Client: My target is a bacterial four helix bundle protein.

Target sequence: MAGTIPERDWKIMKMASQNLLETFYKRINQQAIAILKEDTSSEHEKYLKLSQLMQNSNRMIGECFDDWRRSKLIVRLLALQHHGLLSPDLVDQLTEETQKTLKAFEEIRKEA

Starting binder sequence: QSFLAQILNLAYMLYKAGNSKEEVLNFLKNQAKLYIEDYEDMVKEAEETGDEEIIKAVEKEKEEYEMQKALLAEVKEAQQ

This is the structural model for those sequences.
């Protein structure tokens, strides 16, 4: 069966997964800092914004990082791409077939 | 939403974007084969290790497995 293409992509993403998750947390932490530094927001508004940020971040974790398995890799890749977590350098390491698929979906998203 | 529903939505998007019927059917076939292989490997690992988390995943995803097998059969028929 044609497992070599999925296996290579899987190994690359498995090795990258912790760094991707750290990059995600860094972005969330940076957004939280920006909220806390707002000059015109009340402390109550800052609290509400942080609460929403955490709720949204938990949803994104579920979409991008939960249930990492070979068979679900395409859905995880598309979620990572949608949220800007899939760098060009990482994509360049993936199989050409997967790169074409990611590009096709990115073009569809832009035209919608 | 089931994983099959997500895969079907992706296939629909590819078809709407102008990909050929054969290309879309190949996408569905390849994804179904990968899921089926992954599930059957999980069953084997559950039997060999007795790992409770793997056993729970096997039980949770049995319906999805059956749907993916049905899809694969339909795709193969459509390609004849």
């Amino acid at each position: 069966m044609a497992g070599t293409i999925p296996e290579r992509d899987w190994k690359i993403m498995k090795m990258a997964s912790q760094n991707l998750l750290e990059t995600f947390y860094k972005r969330i932490n940076q957004q939280a800092i920006a909220i806390l530094k707002e000059d015109t927001s009340s402390e109550h508004e800052k609290y509400l914004k942080l609460s929403q940020l955490m709720q949204n971040s938990n949803r994104m974790i579920g979409e991008c990082f939960d249930d990492w398995r070979r068979s679900k890799l395409i859905v995880r890749l598309l979620a990572l791409q949608h949220h800007g977590l899939l760098s060009p350098d990482l994509v360049d390491q993936l199989t050409e077939e997967t790169q074409k698929t990611l590009k096709a979906f990115e073009e569809i998203r832009k035209e919608a | 939403q089931s994983f099959l529903a997500q895969i079907l939505n992706l296939a629909y998007m590819l078809y709407k974007a102008g990909n050929s019927k054969e290309e879309v059917l190949n996408f569905l076939k390849n994804q179904a084969k990968l899921y089926i292989e992954d599930y059957e490997d999980m069953v084997k690992e559950a039997e060999e290790t007795g790992d409770e988390e793997i056993i729970k995943a096997v039980e949770k995803e049995k319906e999805e497995y059956e749907m993916q097998k049905a899809l694969l059969a339909e795709v193969k028929e459509a390609q004849q």

Consultant: The structures and binding effects discussed here may be plausible, but all are computed, not measured.

Client: The binder's Glu37, on helix 2, makes no lasting target contact. True or false: E37D changes binding very little.

Consultant: True; predicted binding stays level. Asp37 keeps the charge and makes no lasting contact either. The starting design remains the parent, our best so far.

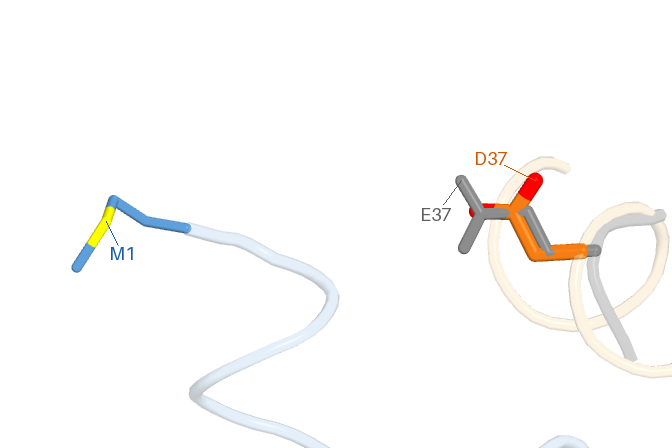
E37D near target Met1, with the old side chain gray, the new one orange and target residues blue. These views use one predicted model apiece and draw its polar contacts as dashes; the text goes by what most predictions agree on, which may be fewer bonds.

Client: On helix 2, Leu34 touches the target's Pro6, Arg70 and Ser71, and Asp38 hydrogen-bonds to that serine. Should I prioritize L34M with D38K?

Consultant: No; predicted binding falls sharply, and the mutant cannot be placed reliably. Lysine may be repelled by nearby target arginines, but either mutation could be responsible.

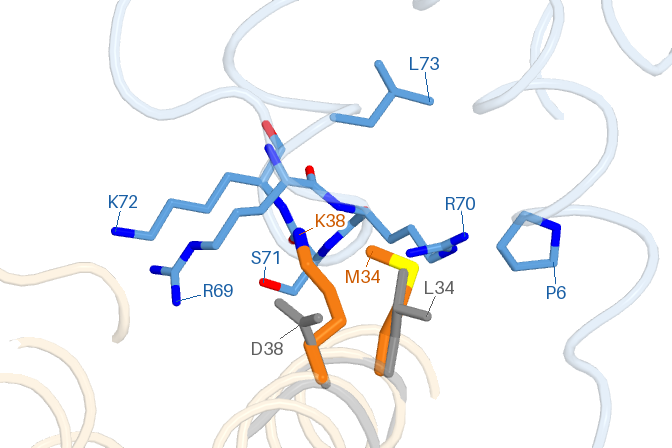
L34M and D38K laid onto the parent's pose, by target Pro6 and Arg69 through Leu73.

Client: Ala11 on helix 1 has no stable target contact, while Asp38 meets the target's Ser71. What happens with A11G plus D38E?

Consultant: Binding probably improves, making this the new parent. Glu38 keeps the Ser71 hydrogen bond, forms a salt bridge with target Arg69, and hydrogen-bonds to the backbone of Arg70 and Ser71. Binder Leu34 gains target Thr4. Glutamate's longer reach is a likely explanation, though Gly11, which makes no steady contact, could contribute.

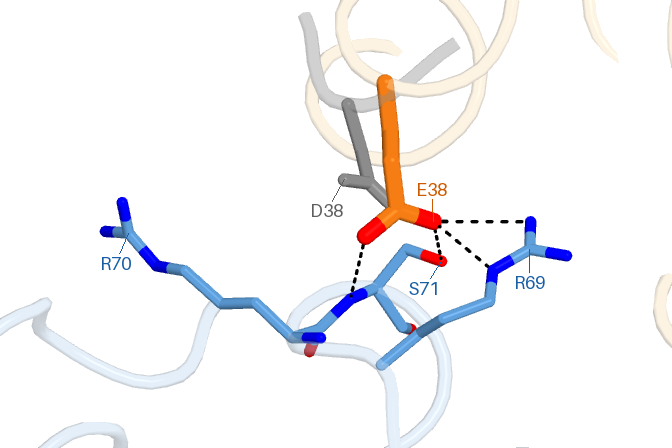
D38E with target Arg69, Arg70 and Ser71.

Client: Phe3 on helix 1 rests against the target's Lys72 and Val75, and Leu34 against its Thr4, Arg70 and Ser71. True or false: F3L with L34D makes little difference.

Consultant: False; predicted binding deteriorates. Leu3 keeps both partners, while Asp34 hydrogen-bonds to Thr4 and forms a salt bridge with Arg70, but leaves Ser71. Binder Gln31 trades its backbone hydrogen-bond partner, target Ser71, for Gly3. The polar gains may not repay reduced nonpolar packing at either position.

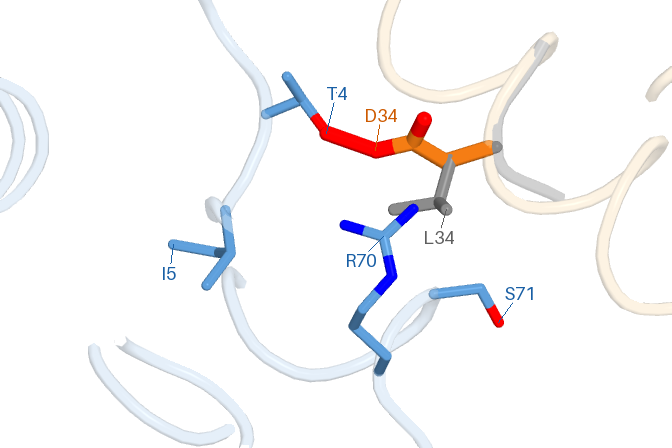
L34D with target Thr4, Ile5, Arg70 and Ser71.

Client: Should I prioritize F3E, replacing the ring beside the target's Lys72 and Val75?

Consultant: No; expect much weaker binding. Glu3 forms a salt bridge with Lys72 but loses Val75, and binder Gln31 and Leu34 lose target Ser71 and Arg70, respectively. Covering the valine seems more valuable than pairing charges.

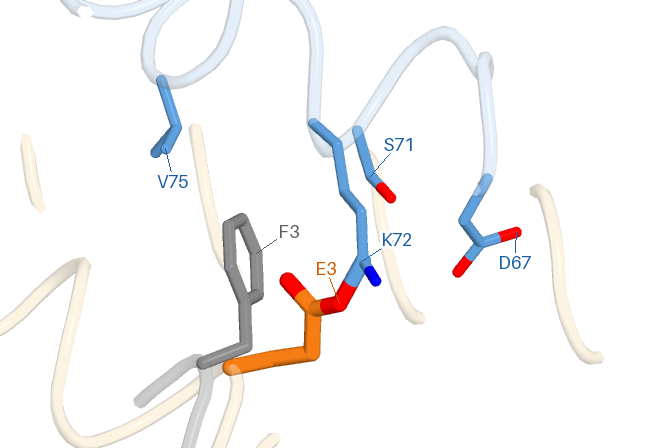
F3E with target Asp67, Ser71, Lys72 and Val75.

Client: Leu14 on helix 1 contacts the target's Met1 and Phe105. What does L14F do?

Consultant: Binding probably weakens. Phe14 keeps both contacts and adds target Thr101, so the contacts don't explain the drop. The ring may fit less comfortably than leucine.

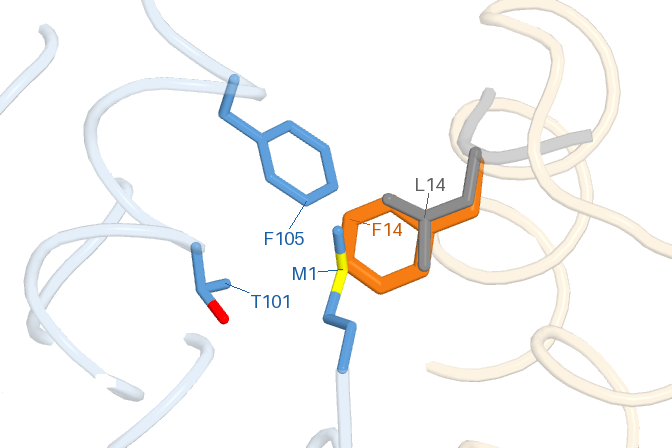
L14F with target Met1, Thr101 and Phe105.

Client: Phe3 covers the target's Lys72 and Val75, and Asn30 on helix 2 touches its Gly3. True or false: F3L with N30D leaves binding much the same.

Consultant: False; predicted binding drops steeply. Leu3 loses Val75, and Asp30 only grazes target Ala2 and Gly3. Binder Leu14 and Gln31 also lose target Met1 and Ser71, respectively. Packing appears looser, but the two mutations' effects can't be separated.

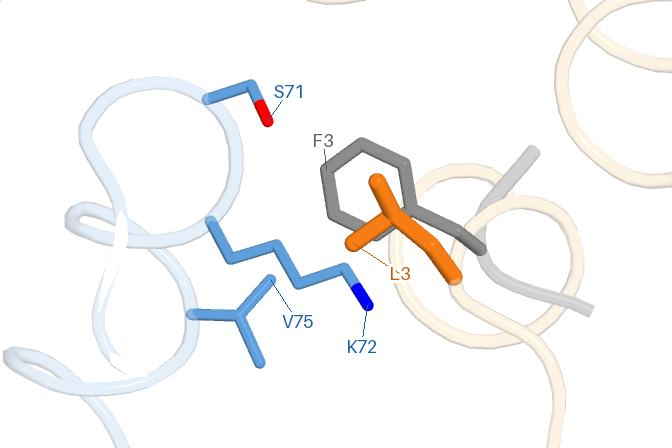
F3L with target Ser71, Lys72 and Val75.

Client: On helix 1, Leu10 lies against the target's Leu78 and Phe105, and Phe3 against its Lys72 and Val75. Is F3N with L10F worth prioritizing?

Consultant: No; it is predicted to bind far worse. Asn3 loses Val75, while Phe10 adds target Ala79. Binder Gln6 gains hydrogen bonds to target Glu63 and Arg76, but helix 2 loses contacts with target Gly3, Arg70 and Ser71. Either mutation might shift the binder's seating.

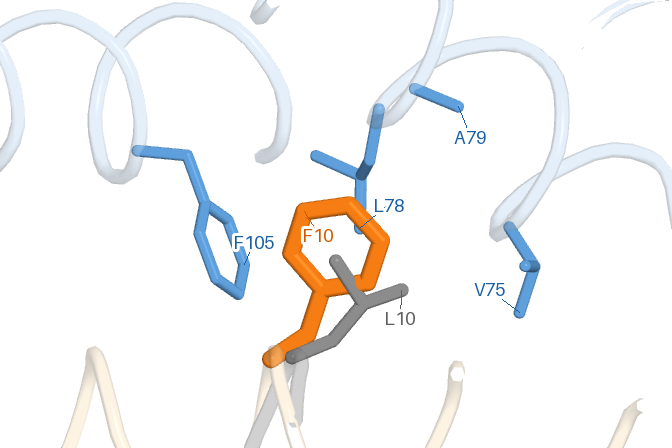
L10F with target Val75, Leu78, Ala79 and Phe105, the parent laid onto the mutant's pose.

Client: What happens when F3D puts aspartate in place of the ring touching the target's Lys72 and Val75?

Consultant: Binding probably deteriorates greatly. Asp3 makes a salt bridge with Lys72 but packs against neither residue, and binder Leu34 loses target Arg70. As with glutamate, charge seems a poor substitute for nonpolar surface.

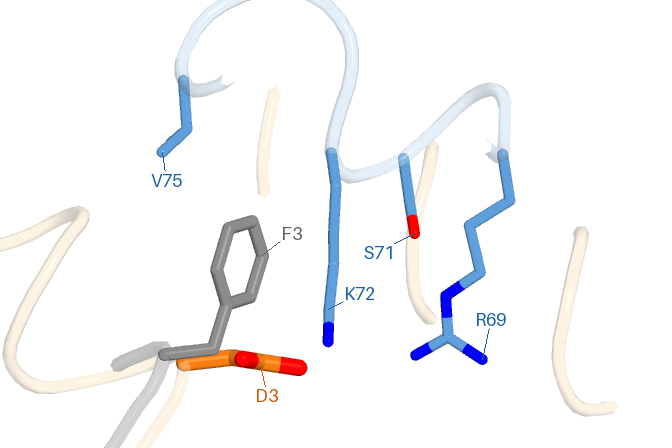
F3D with target Arg69, Ser71, Lys72 and Val75.

Client: Gln31 on helix 2 touches the target's Gly3 and hydrogen-bonds to the backbone there and at Ser71. True or false: Q31F has little effect.

Consultant: False; predicted binding improves, and this becomes the parent. Phe31 gives up those bonds and nestles against target Thr4, Ile5 and Ile74. Binder Phe27 moves from target Gly3 to Phe105, while binder Tyr35 and Glu61 gain packing with target Lys72 and Arg69, respectively. The ring probably buries a hydrophobic patch that glutamine leaves unused.

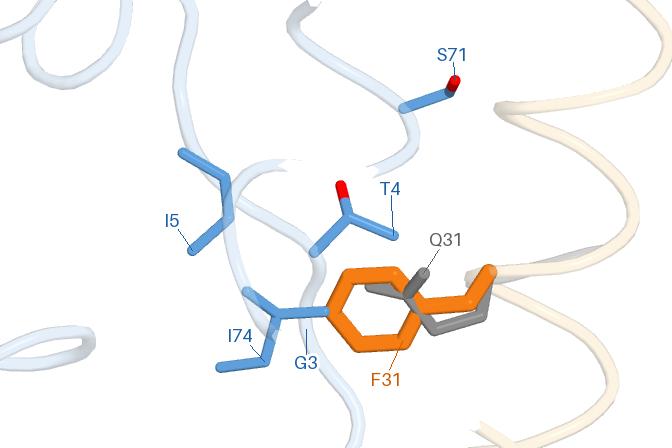
Q31F with target Gly3, Thr4, Ile5, Ser71 and Ile74.

Client: Lys60 on helix 3 has no persistent target contact. Should I prioritize K60M?

Consultant: No; predicted binding falls substantially. Met60 makes no lasting contact either, yet binder Phe31, Tyr35 and Glu61 lose packing with target Ile5, Lys72 and Arg69, respectively. The effect looks indirect, and its cause is unclear.

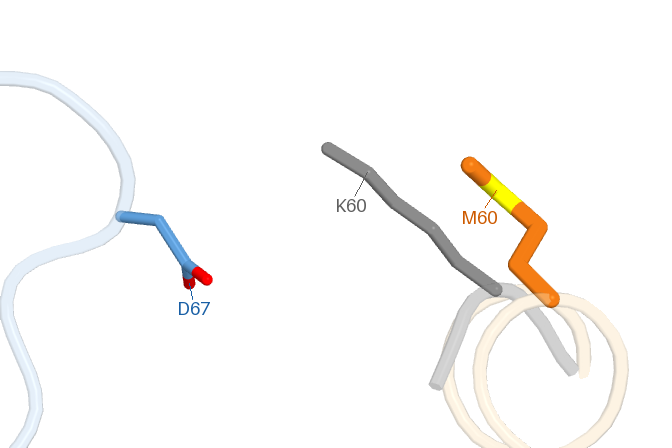
K60M near target Asp67.

Client: Tyr35 on helix 2 leans on the target's Ser71 and Lys72. What happens with Y35I?

Consultant: Binding probably suffers badly, and no trustworthy binding arrangement emerges. Shorter, beta-branched isoleucine may be unable to replace the ring's broad surface.

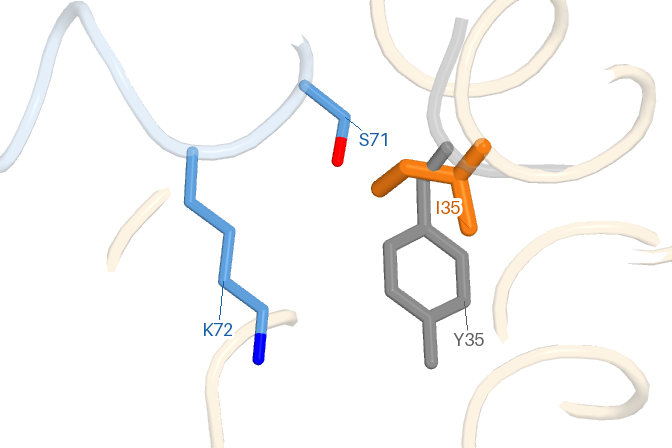
Y35I with target Ser71 and Lys72.

Client: Leu14 meets the target's Met1 and Phe105, and Leu34 its Thr4, Arg70 and Ser71. True or false: L14I with L34T hardly matters.

Consultant: False; modelled binding is much poorer. Ile14 keeps its partners, but Thr34 loses Arg70, and binder Phe31 slips off target Thr4 and Ile5. Both replacements are beta-branched and suit helices less well than leucine, so either could contribute.

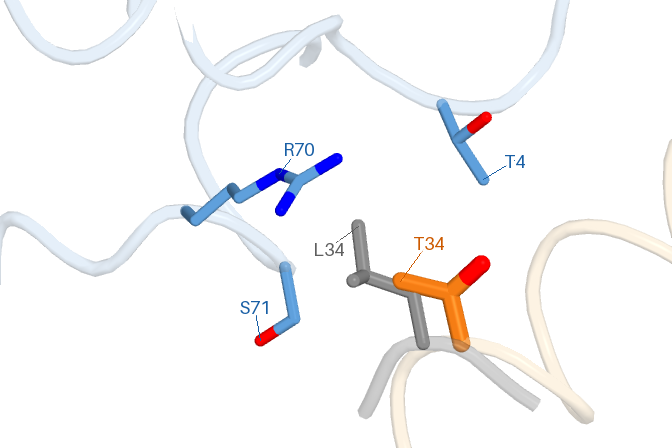
L34T with target Thr4, Arg70 and Ser71.

Client: Leu10 sits against the target's Leu78 and Phe105. Should L10Y be a priority?

Consultant: No; expected binding falls a long way. Tyr10 adds target Val75 and a hydrogen bond to Ala79's backbone, and binder Gln6 and Met42 reach target Arg76 and Arg69, respectively. However, binder Phe31 and Leu34 both lose target Thr4, and Phe31 loses Ile5. As in the Phe10 mutant, extra bulk may displace helix 2.

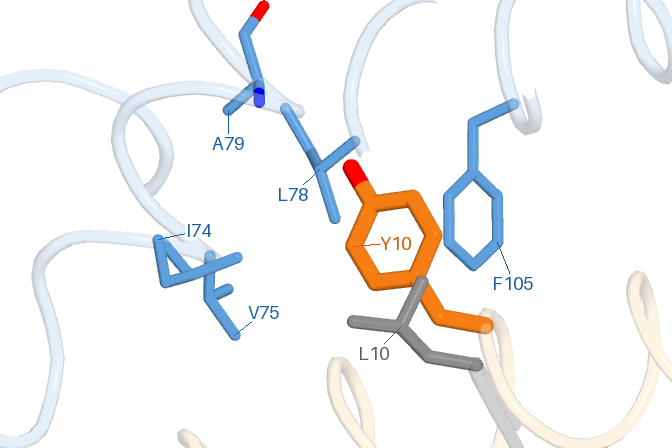
L10Y with target Ile74, Val75, Leu78, Ala79 and Phe105.

Client: Ala17 on helix 1 touches the target's Ile108. How does A17M affect binding?

Consultant: It probably weakens it greatly. Met17 adds target Ala104, and binder Leu10 gains target Ile74, but binder Phe27, Phe31 and Tyr35 lose target Phe105, Ile5 and Ser71, respectively. The longer side chain may act as a wedge.

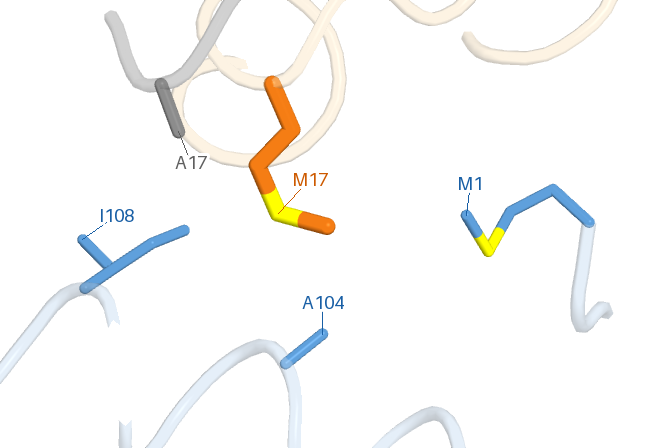
A17M with target Met1, Ala104 and Ile108.

Client: Phe3 still contacts the target's Lys72 and Val75. True or false: F3L alone changes little.

Consultant: False; predicted binding deteriorates sharply. Leu3 keeps only Lys72, binder Gln6 also loses Val75, and binder Phe31 loses target Thr4 and Ile5. Leucine does reach Val75 alongside L34D, but every mutant containing it scores below its parent, suggesting that hydrophobicity cannot replace the ring's size and shape.

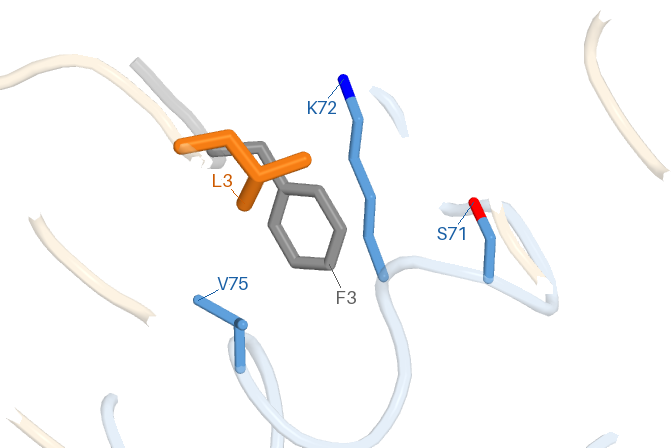
F3L with target Ser71, Lys72 and Val75.

Client: Which design is best overall, and what does this target want?

Consultant: The best carries A11G, Q31F and D38E, and is predicted to bind far better than the starting design.

Final sequence: QSFLAQILNLGYMLYKAGNSKEEVLNFLKNFAKLYIEEYEDMVKEAEETGDEEIIKAVEKEKEEYEMQKALLAEVKEAQQ

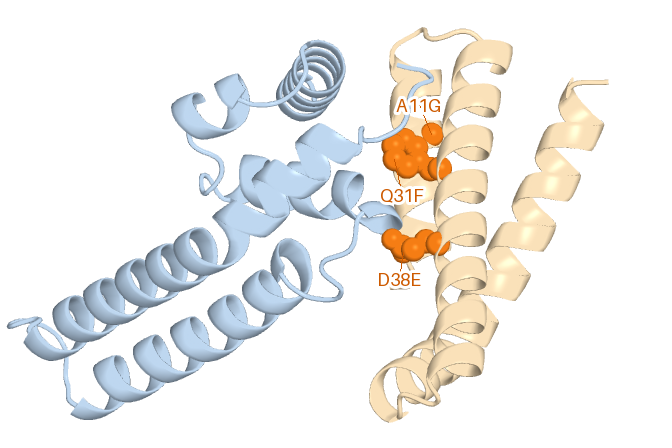
The final complex, target pale blue and binder pale orange, with side chains that differ from the start as orange spheres.

Consultant: The predictions favor a closely fitted nonpolar face on helix 1: Phe3 over target Lys72 and Val75, Leu10 and Leu14 around target Phe105, and small Ala17 beside target Ile108. Binder Met13, never varied, touches both Phe105 and Ile108.

On helix 2, they favor Phe31 against target Thr4, Ile5 and Ile74, and Tyr35 over target Ser71 and Lys72. Leu34 beside target Arg70 and Glu38 reaching target Arg69 and Ser71 also look suitable, though both positions change only in double mutants.

They argue against smaller or charged residues at binder position 3, extra bulk at 10, 14 or 17, isoleucine at 35, and methionine at 60 despite its lack of contact. An added salt bridge or hydrogen bond seems a poor trade when it costs existing packing.